Interviewer: The site on our target, an SCP2 domain-containing protein from Pseudonocardiaceae, mixes greasy helical surface with charged side chains. How does a nanobody cover the one while accommodating the other?

The target sequence: MEFMSQEHVEAMNELLTGSEEVSVAARKLPREYVLGYELTDGPADGATVHWQLRFGTGGTTFALTAVPDADVLLRGDWRVALTAMARNRRSEEQVDDGLVADGDMESLMAAVGEQFAVARKVATLETTFPV

The starting nanobody: EVQLVESGGGLVQAGGSLRLSCAASGRTISDYNMGWFRQAPGKERTFVARIYNILGFTYYADSVKGRFTISRDNAKNTVYLQMNSLKPEDTAIYYCAATESYGSVEDYDYWGQGTQVTVSS

A model of the two together, with the target as the first chain:
Amino acid sequence: MEFMSQEHVEAMNELLTGSEEVSVAARKLPREYVLGYELTDGPADGATVHWQLRFGTGGTTFALTAVPDADVLLRGDWRVALTAMARNRRSEEQVDDGLVADGDMESLMAAVGEQFAVARKVATLETTFPV
Amino acid sequence: EVQLVESGGGLVQAGGSLRLSCAASGRTISDYNMGWFRQAPGKERTFVARIYNILGFTYYADSVKGRFTISRDNAKNTVYLQMNSLKPEDTAIYYCAATESYGSVEDYDYWGQGTQVTVSS
């Protein structure tokens, strides 16, 4: 399946919803936190691509929708970001993804880093990058 | 359970550059948030730089911003500290550290033995 396609997001959310480990970690949160992505010049006639990760007290979910009021919003060029993500998966020395954070990333990581790590462990799936 | 070995330290003139390496074994560095610390003679160990295992986000102490760069290479299981525009006050033993924690930049679980960096005036 293609990375961050509707199929990929649905498959990840199915795994996350069914995971007690995700639920246990989520209950530690004092409130919901949201990380958004805004990726410009996307593959559909340059349309902006939106992702979000929602760290709720009941679990973690992905969505392919805009979230302008996220706790942190990561902005960058779609092709630069996905190219870097694909290269970093291949495990050469990391390259810059060009993403710029709007919001307090250090506070977000302190608040939800554990939940993010559990979600990544539970919902890792084989994907292909569209770059 | 992760073991860390620093290398690349040495003597360098002020204004020069060094690249430190931290080779990890036992576990993959992609499991950890990684950091560099330093301890000057007679002083407490202080934070230098951190790189998160999620998002690739980095943080630096104010005294090194713009001069030092932390990076990682997961294939080599190694973290780097590129140090440019070195000053005599950068003279210290440099330690690599690893943690699974996302909180305080001071709270790390695993430490290397250190590598000496000496910057002559």

Designer: It starts with CDR2 and CDR3 against the helices and its framework beside a target loop. All structures and binding outcomes here come from computation, not measurement. Numbering is sequential along each chain, not by an antibody scheme.

Interviewer: Take the binder's tyrosine 102 to arginine, in CDR3. The tyrosine lies against the target's Met109, Gly113, Glu114 and Ala117.

Designer: That is expected to hurt badly. The variant cannot be placed reliably, so its contacts are unknown. A flexible, charged chain probably covers this mostly nonpolar patch poorly.

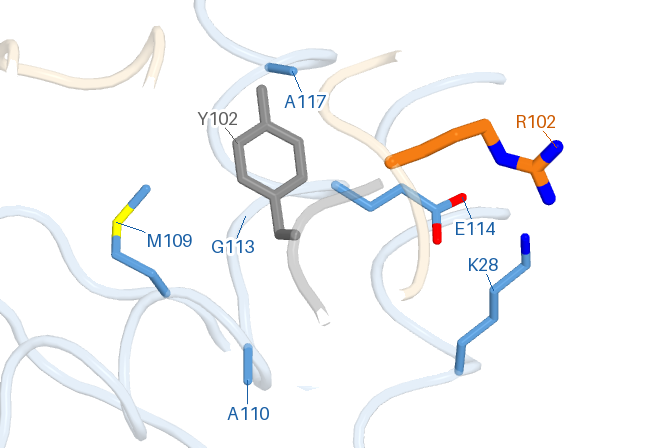
Tyrosine 102 to arginine, overlaid on the earlier pose near Met109 and Glu114, with the old side chain gray, the new orange and target residues blue. Throughout, dashed lines are the polar contacts of just the one model drawn; some don't hold up in repeat predictions, and the text doesn't count them.

Interviewer: And tyrosine 102 to tryptophan, on that same patch?

Designer: Predicted binding is about the same, so tyrosine stays. Tryptophan touches Met109 and Gly113, and another aromatic face seems an adequate substitute.

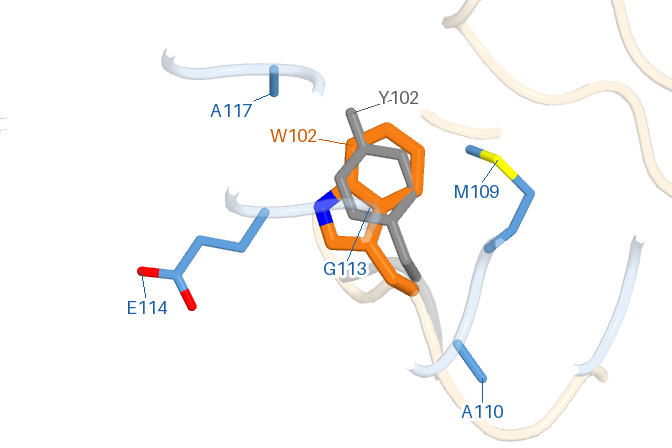
Tyrosine 102 to tryptophan, beside the target's Met109 and Gly113.

Interviewer: In CDR2, what about leucine 55 to isoleucine with phenylalanine 57 to tyrosine? Both touch the target's Met105, and the leucine also meets Phe116.

Designer: This variant is expected to be a stronger binder and becomes the baseline. Ile55 keeps the same partners, Tyr57 additionally reaches the target's Leu74 and Ala101, and the binder's Tyr102 gains a backbone hydrogen bond with Ala110. Broader hydrophobic coverage may explain it, though neither mutation can be credited alone.

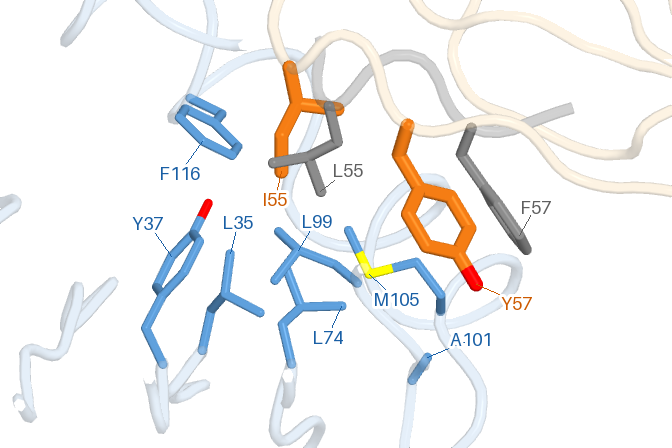
Leucine 55 to isoleucine and phenylalanine 57 to tyrosine, near the target's Leu74, Ala101, Met105 and Phe116.

Interviewer: How about tyrosine 59 to isoleucine? That CDR2 ring rests on the target's Glu106.

Designer: The mutation is expected to help, and it joins the baseline. Isoleucine still meets Glu106, while the binder's Asn53 loses a backbone hydrogen bond to the target's Arg120. These contacts don't explain the gain.

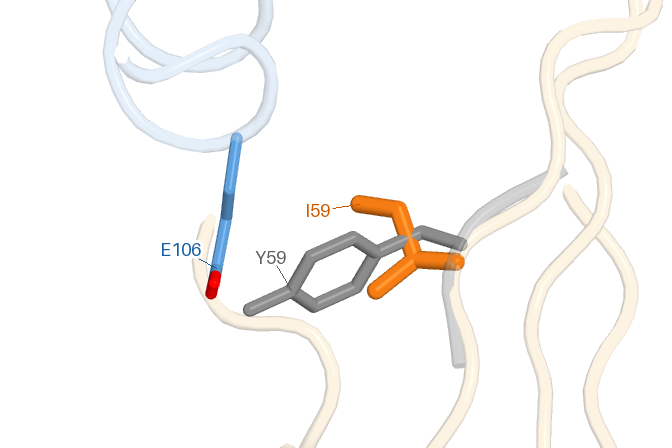
Tyrosine 59 to isoleucine, next to the target's Glu106.

Interviewer: What of tyrosine 57 to tryptophan, where the binder meets Leu74, Ala101 and Met105?

Designer: No real change is expected, and tyrosine remains. Tryptophan adds the target's Leu99, but tyrosine may already cover the surface that matters.

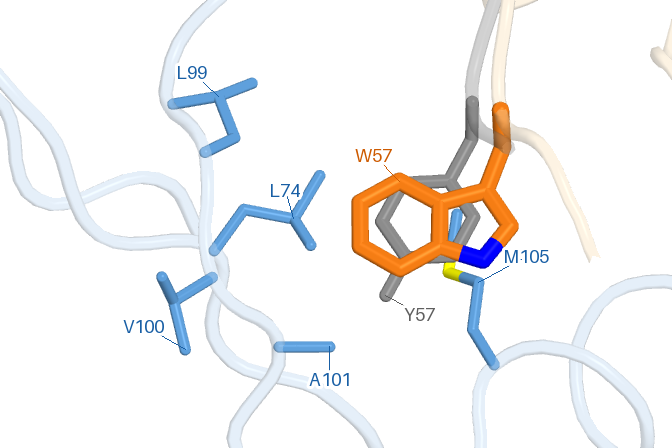
Tyrosine 57 to tryptophan, with the target's Leu74, Leu99, Ala101 and Met105.

Interviewer: Consider isoleucine 54 to arginine. This CDR2 residue touches the target's Met109, Phe116, Ala117 and Arg120, with a backbone hydrogen bond to the last.

Designer: A weaker binder is expected. Arginine keeps the hydrogen bond but leaves the hydrophobic group for the target's Lys121. It probably sacrifices buried surface while bringing positive charges together.

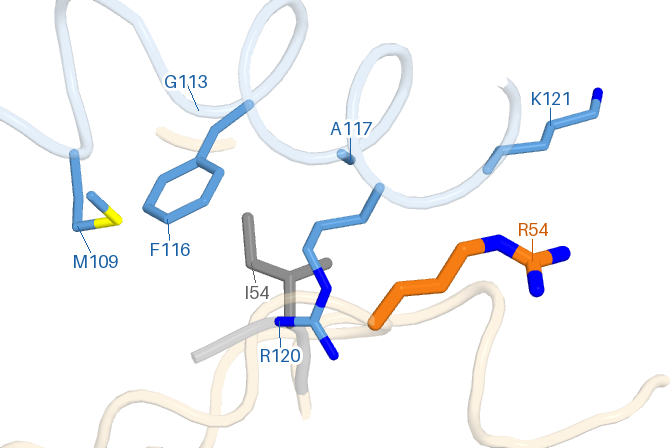
Isoleucine 54 to arginine, among the target's Met109, Phe116, Arg120 and Lys121.

Interviewer: And isoleucine 51 to valine, a CDR2 position that only grazes the target's Gln94?

Designer: It is expected to help, so it enters the baseline. Valine is just as marginal to the interface. The smaller side chain might let the loop settle differently, but the contacts offer no explanation.

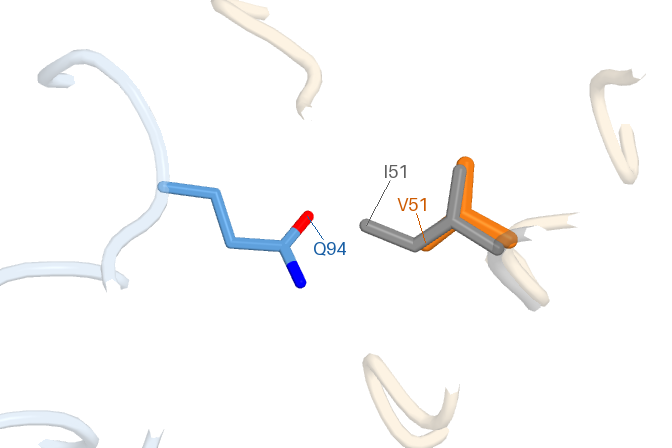
Isoleucine 51 to valine, near the target's Gln94.

Interviewer: Its neighbor leans on the target's Met109. What does tyrosine 52 to phenylalanine do?

Designer: Removing the hydroxyl is expected to hurt. The ring still meets Met109, but the binder's Val105, in CDR3, loses its contact and backbone hydrogen bond with the target's Glu106. The hydroxyl may help organize that region.

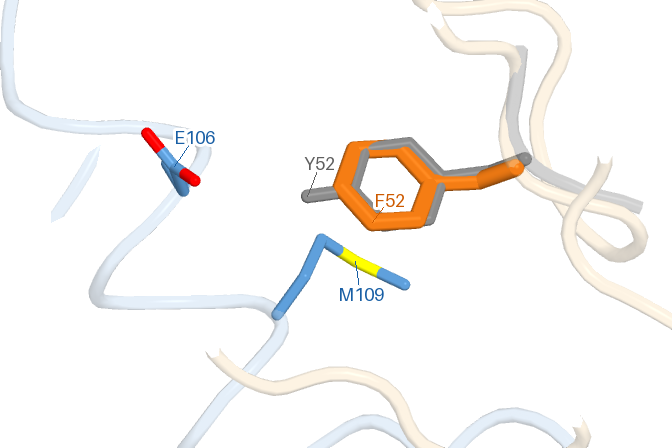
Tyrosine 52 to phenylalanine, by the target's Glu106 and Met109.

Interviewer: What about glycine 56 to tyrosine? The CDR2 backbone there hydrogen-bonds to the target's Gln94.

Designer: Binding is expected to stay about level, and glycine is retained. Tyrosine lies along the target's Gln94, Val95 and Asp96, but that hydrogen bond goes, as does the one from the binder's Val105 to Glu106. Gains and losses plausibly cancel.

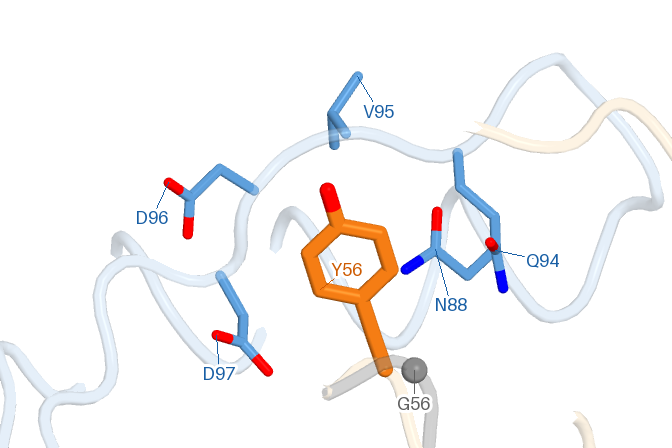
Glycine 56 to tyrosine, alongside the target's Gln94, Val95 and Asp96.

Interviewer: Suppose we pair tyrosine 57 to isoleucine with tyrosine 102 to tryptophan. The first covers Leu74, Ala101 and Met105; the second covers Met109, Gly113 and Ala117 and bonds to Ala110's backbone.

Designer: Together they are expected to make a weaker binder. Trp102 keeps its partners and adds Glu114. Ile57 holds Met105 but trades Leu74 and Ala101 for Phe116, while the binder's Ile54 loses Met109, Phe116 and its hydrogen bond. Tryptophan alone is neutral on the starting design, so I suspect position 57, without proof.

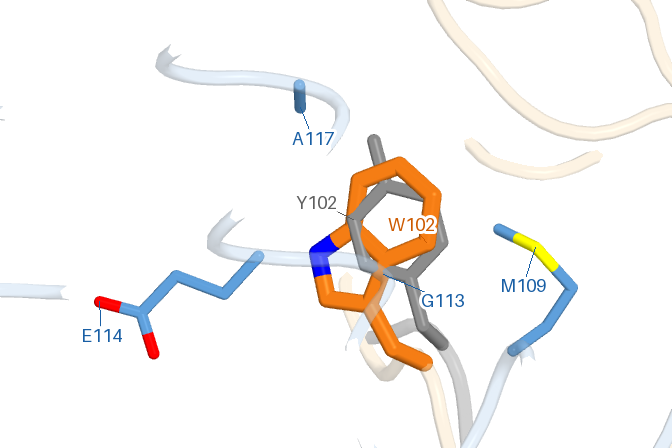
Tyrosine 102 to tryptophan in the paired variant, with the target's Met109, Gly113, Glu114 and Ala117.

Interviewer: Take tyrosine 102 to glutamine, on that same helical patch, with serine 104 to leucine, a CDR3 residue that just brushes the target's Glu106.

Designer: The variant is expected to be a much weaker binder. Gln102 retains Met109 and Gly113 but loses Ala117 and the Ala110 bond, while Leu104 remains peripheral. Losing the ring is the likelier cause, though leucine could contribute.

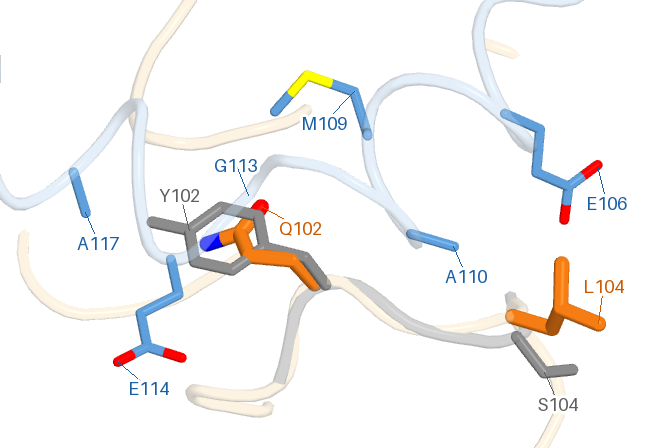
Tyrosine 102 to glutamine and serine 104 to leucine, near the target's Glu106, Met109 and Ala117.

Interviewer: And isoleucine 55 to alanine, where the binder sits against Met105 and Phe116?

Designer: That is expected to hurt. Alanine reaches neither and only skims the target's Asp97 and Arg120. The binder's Tyr57 loses Ala101, and its Ile54 and Val105 lose hydrogen bonds, suggesting that bulk here steadies the wider interface.

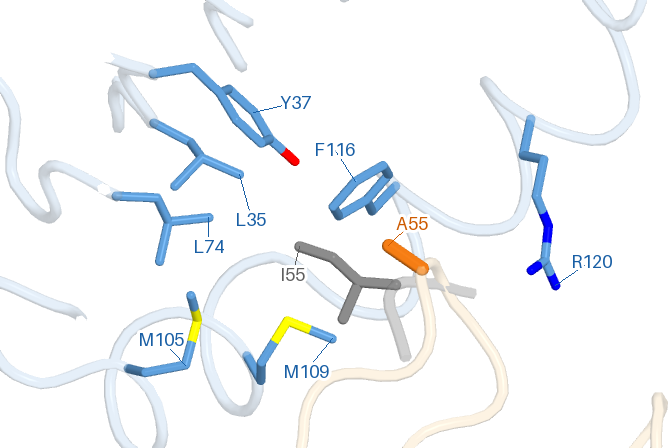
Isoleucine 55 to alanine, facing the target's Met105 and Phe116.

Interviewer: How does serine 104 to threonine fare, given serine's faint contact with Glu106?

Designer: It is expected to make little difference, so serine stays. Threonine is equally peripheral, and its extra methyl probably has little to bury.

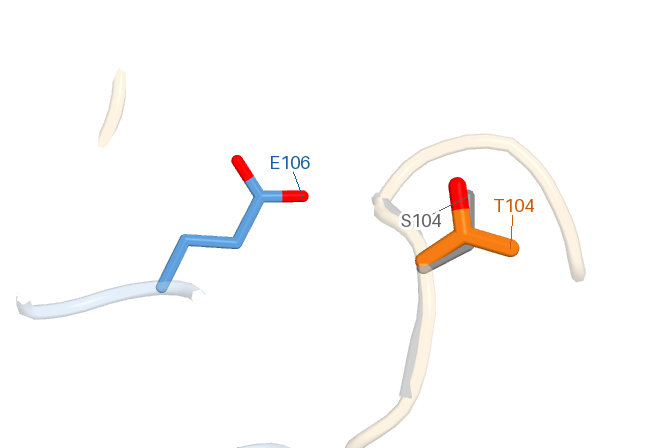
Serine 104 to threonine, near the target's Glu106.

Interviewer: What about tyrosine 102 to serine with glycine 103 to alanine? The ring spans Met109, Gly113 and Ala117, and the glycine hardly reaches Ala110.

Designer: The pair is expected to hurt. Ser102 keeps Met109 and the Ala110 backbone bond but loses Gly113 and Ala117, and Ala103 adds no real contact. The binder's Ile54 also leaves Met109. This again suggests a need for the ring, although alanine might constrain the loop.

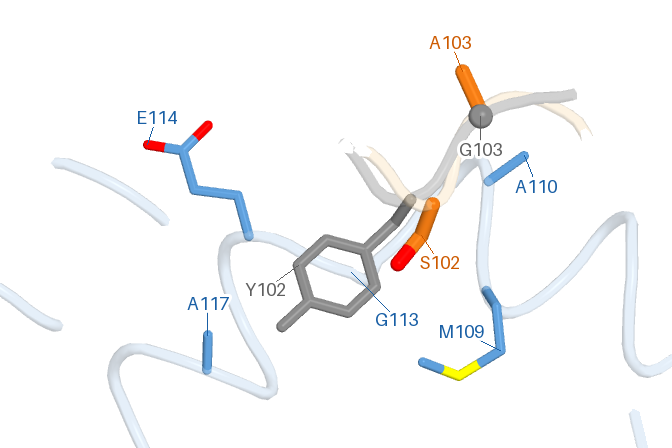
Tyrosine 102 to serine and glycine 103 to alanine, by the target's Met109, Ala110, Gly113 and Ala117.

Interviewer: And isoleucine 54 to glutamate? The isoleucine contacts Met109, Phe116 and Ala117, with its backbone bonded to Arg120.

Designer: Here we expect a weaker binder. Glutamate touches Ala117 and Arg120 and keeps the bond, but gives up Met109 and Phe116. Since either charge is unfavorable, hydrophobic contact seems to be what this position supplies.

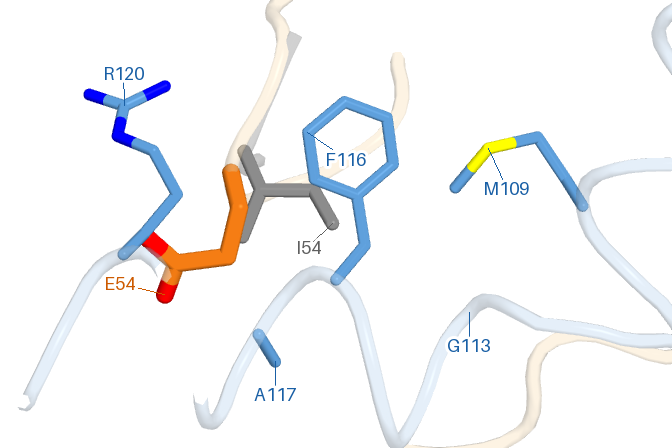
Isoleucine 54 to glutamate, among the target's Met109, Phe116, Ala117 and Arg120.

Interviewer: Which design comes out best overall?

Designer: The baseline carrying isoleucine 51 to valine, leucine 55 to isoleucine, phenylalanine 57 to tyrosine and tyrosine 59 to isoleucine. It is expected to be a far stronger binder than the start, and its interface is modelled with confidence.

Its sequence: EVQLVESGGGLVQAGGSLRLSCAASGRTISDYNMGWFRQAPGKERTFVARVYNIIGYTIYADSVKGRFTISRDNAKNTVYLQMNSLKPEDTAIYYCAATESYGSVEDYDYWGQGTQVTVSS

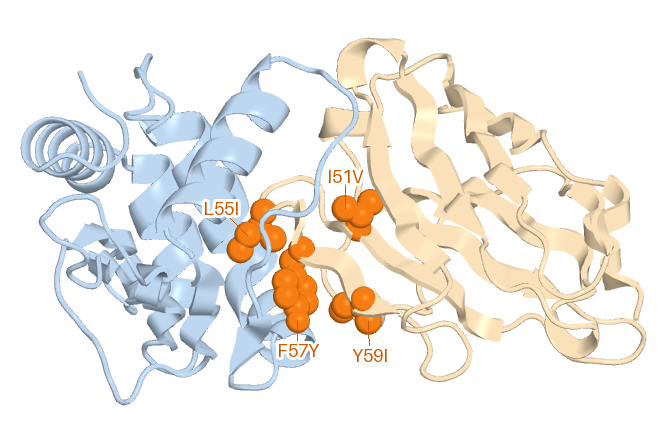
The final complex, with the target pale blue, the binder pale orange and side chains that differ from the start as orange spheres.

Interviewer: So what does this target want from a binder?

Designer: The predictions favor hydrophobic coverage of its Met105, Met109, Phe116 and Ala117. On the binder, that means branched nonpolar side chains at 54 and 55, aromatic rings at 57 and 102, and tyrosine with its hydroxyl at 52. Valine at 51 and isoleucine at 59 are favored for less clear reasons. The framework, never varied, holds the target's loop, including a salt bridge from the binder's Arg19 to Glu93.

The predictions argue against charge at 54, shrinking 55 to alanine and, probably, any polar replacement for the ring at 102. Extra bulk at 56, 57 or 102 brings no expected gain.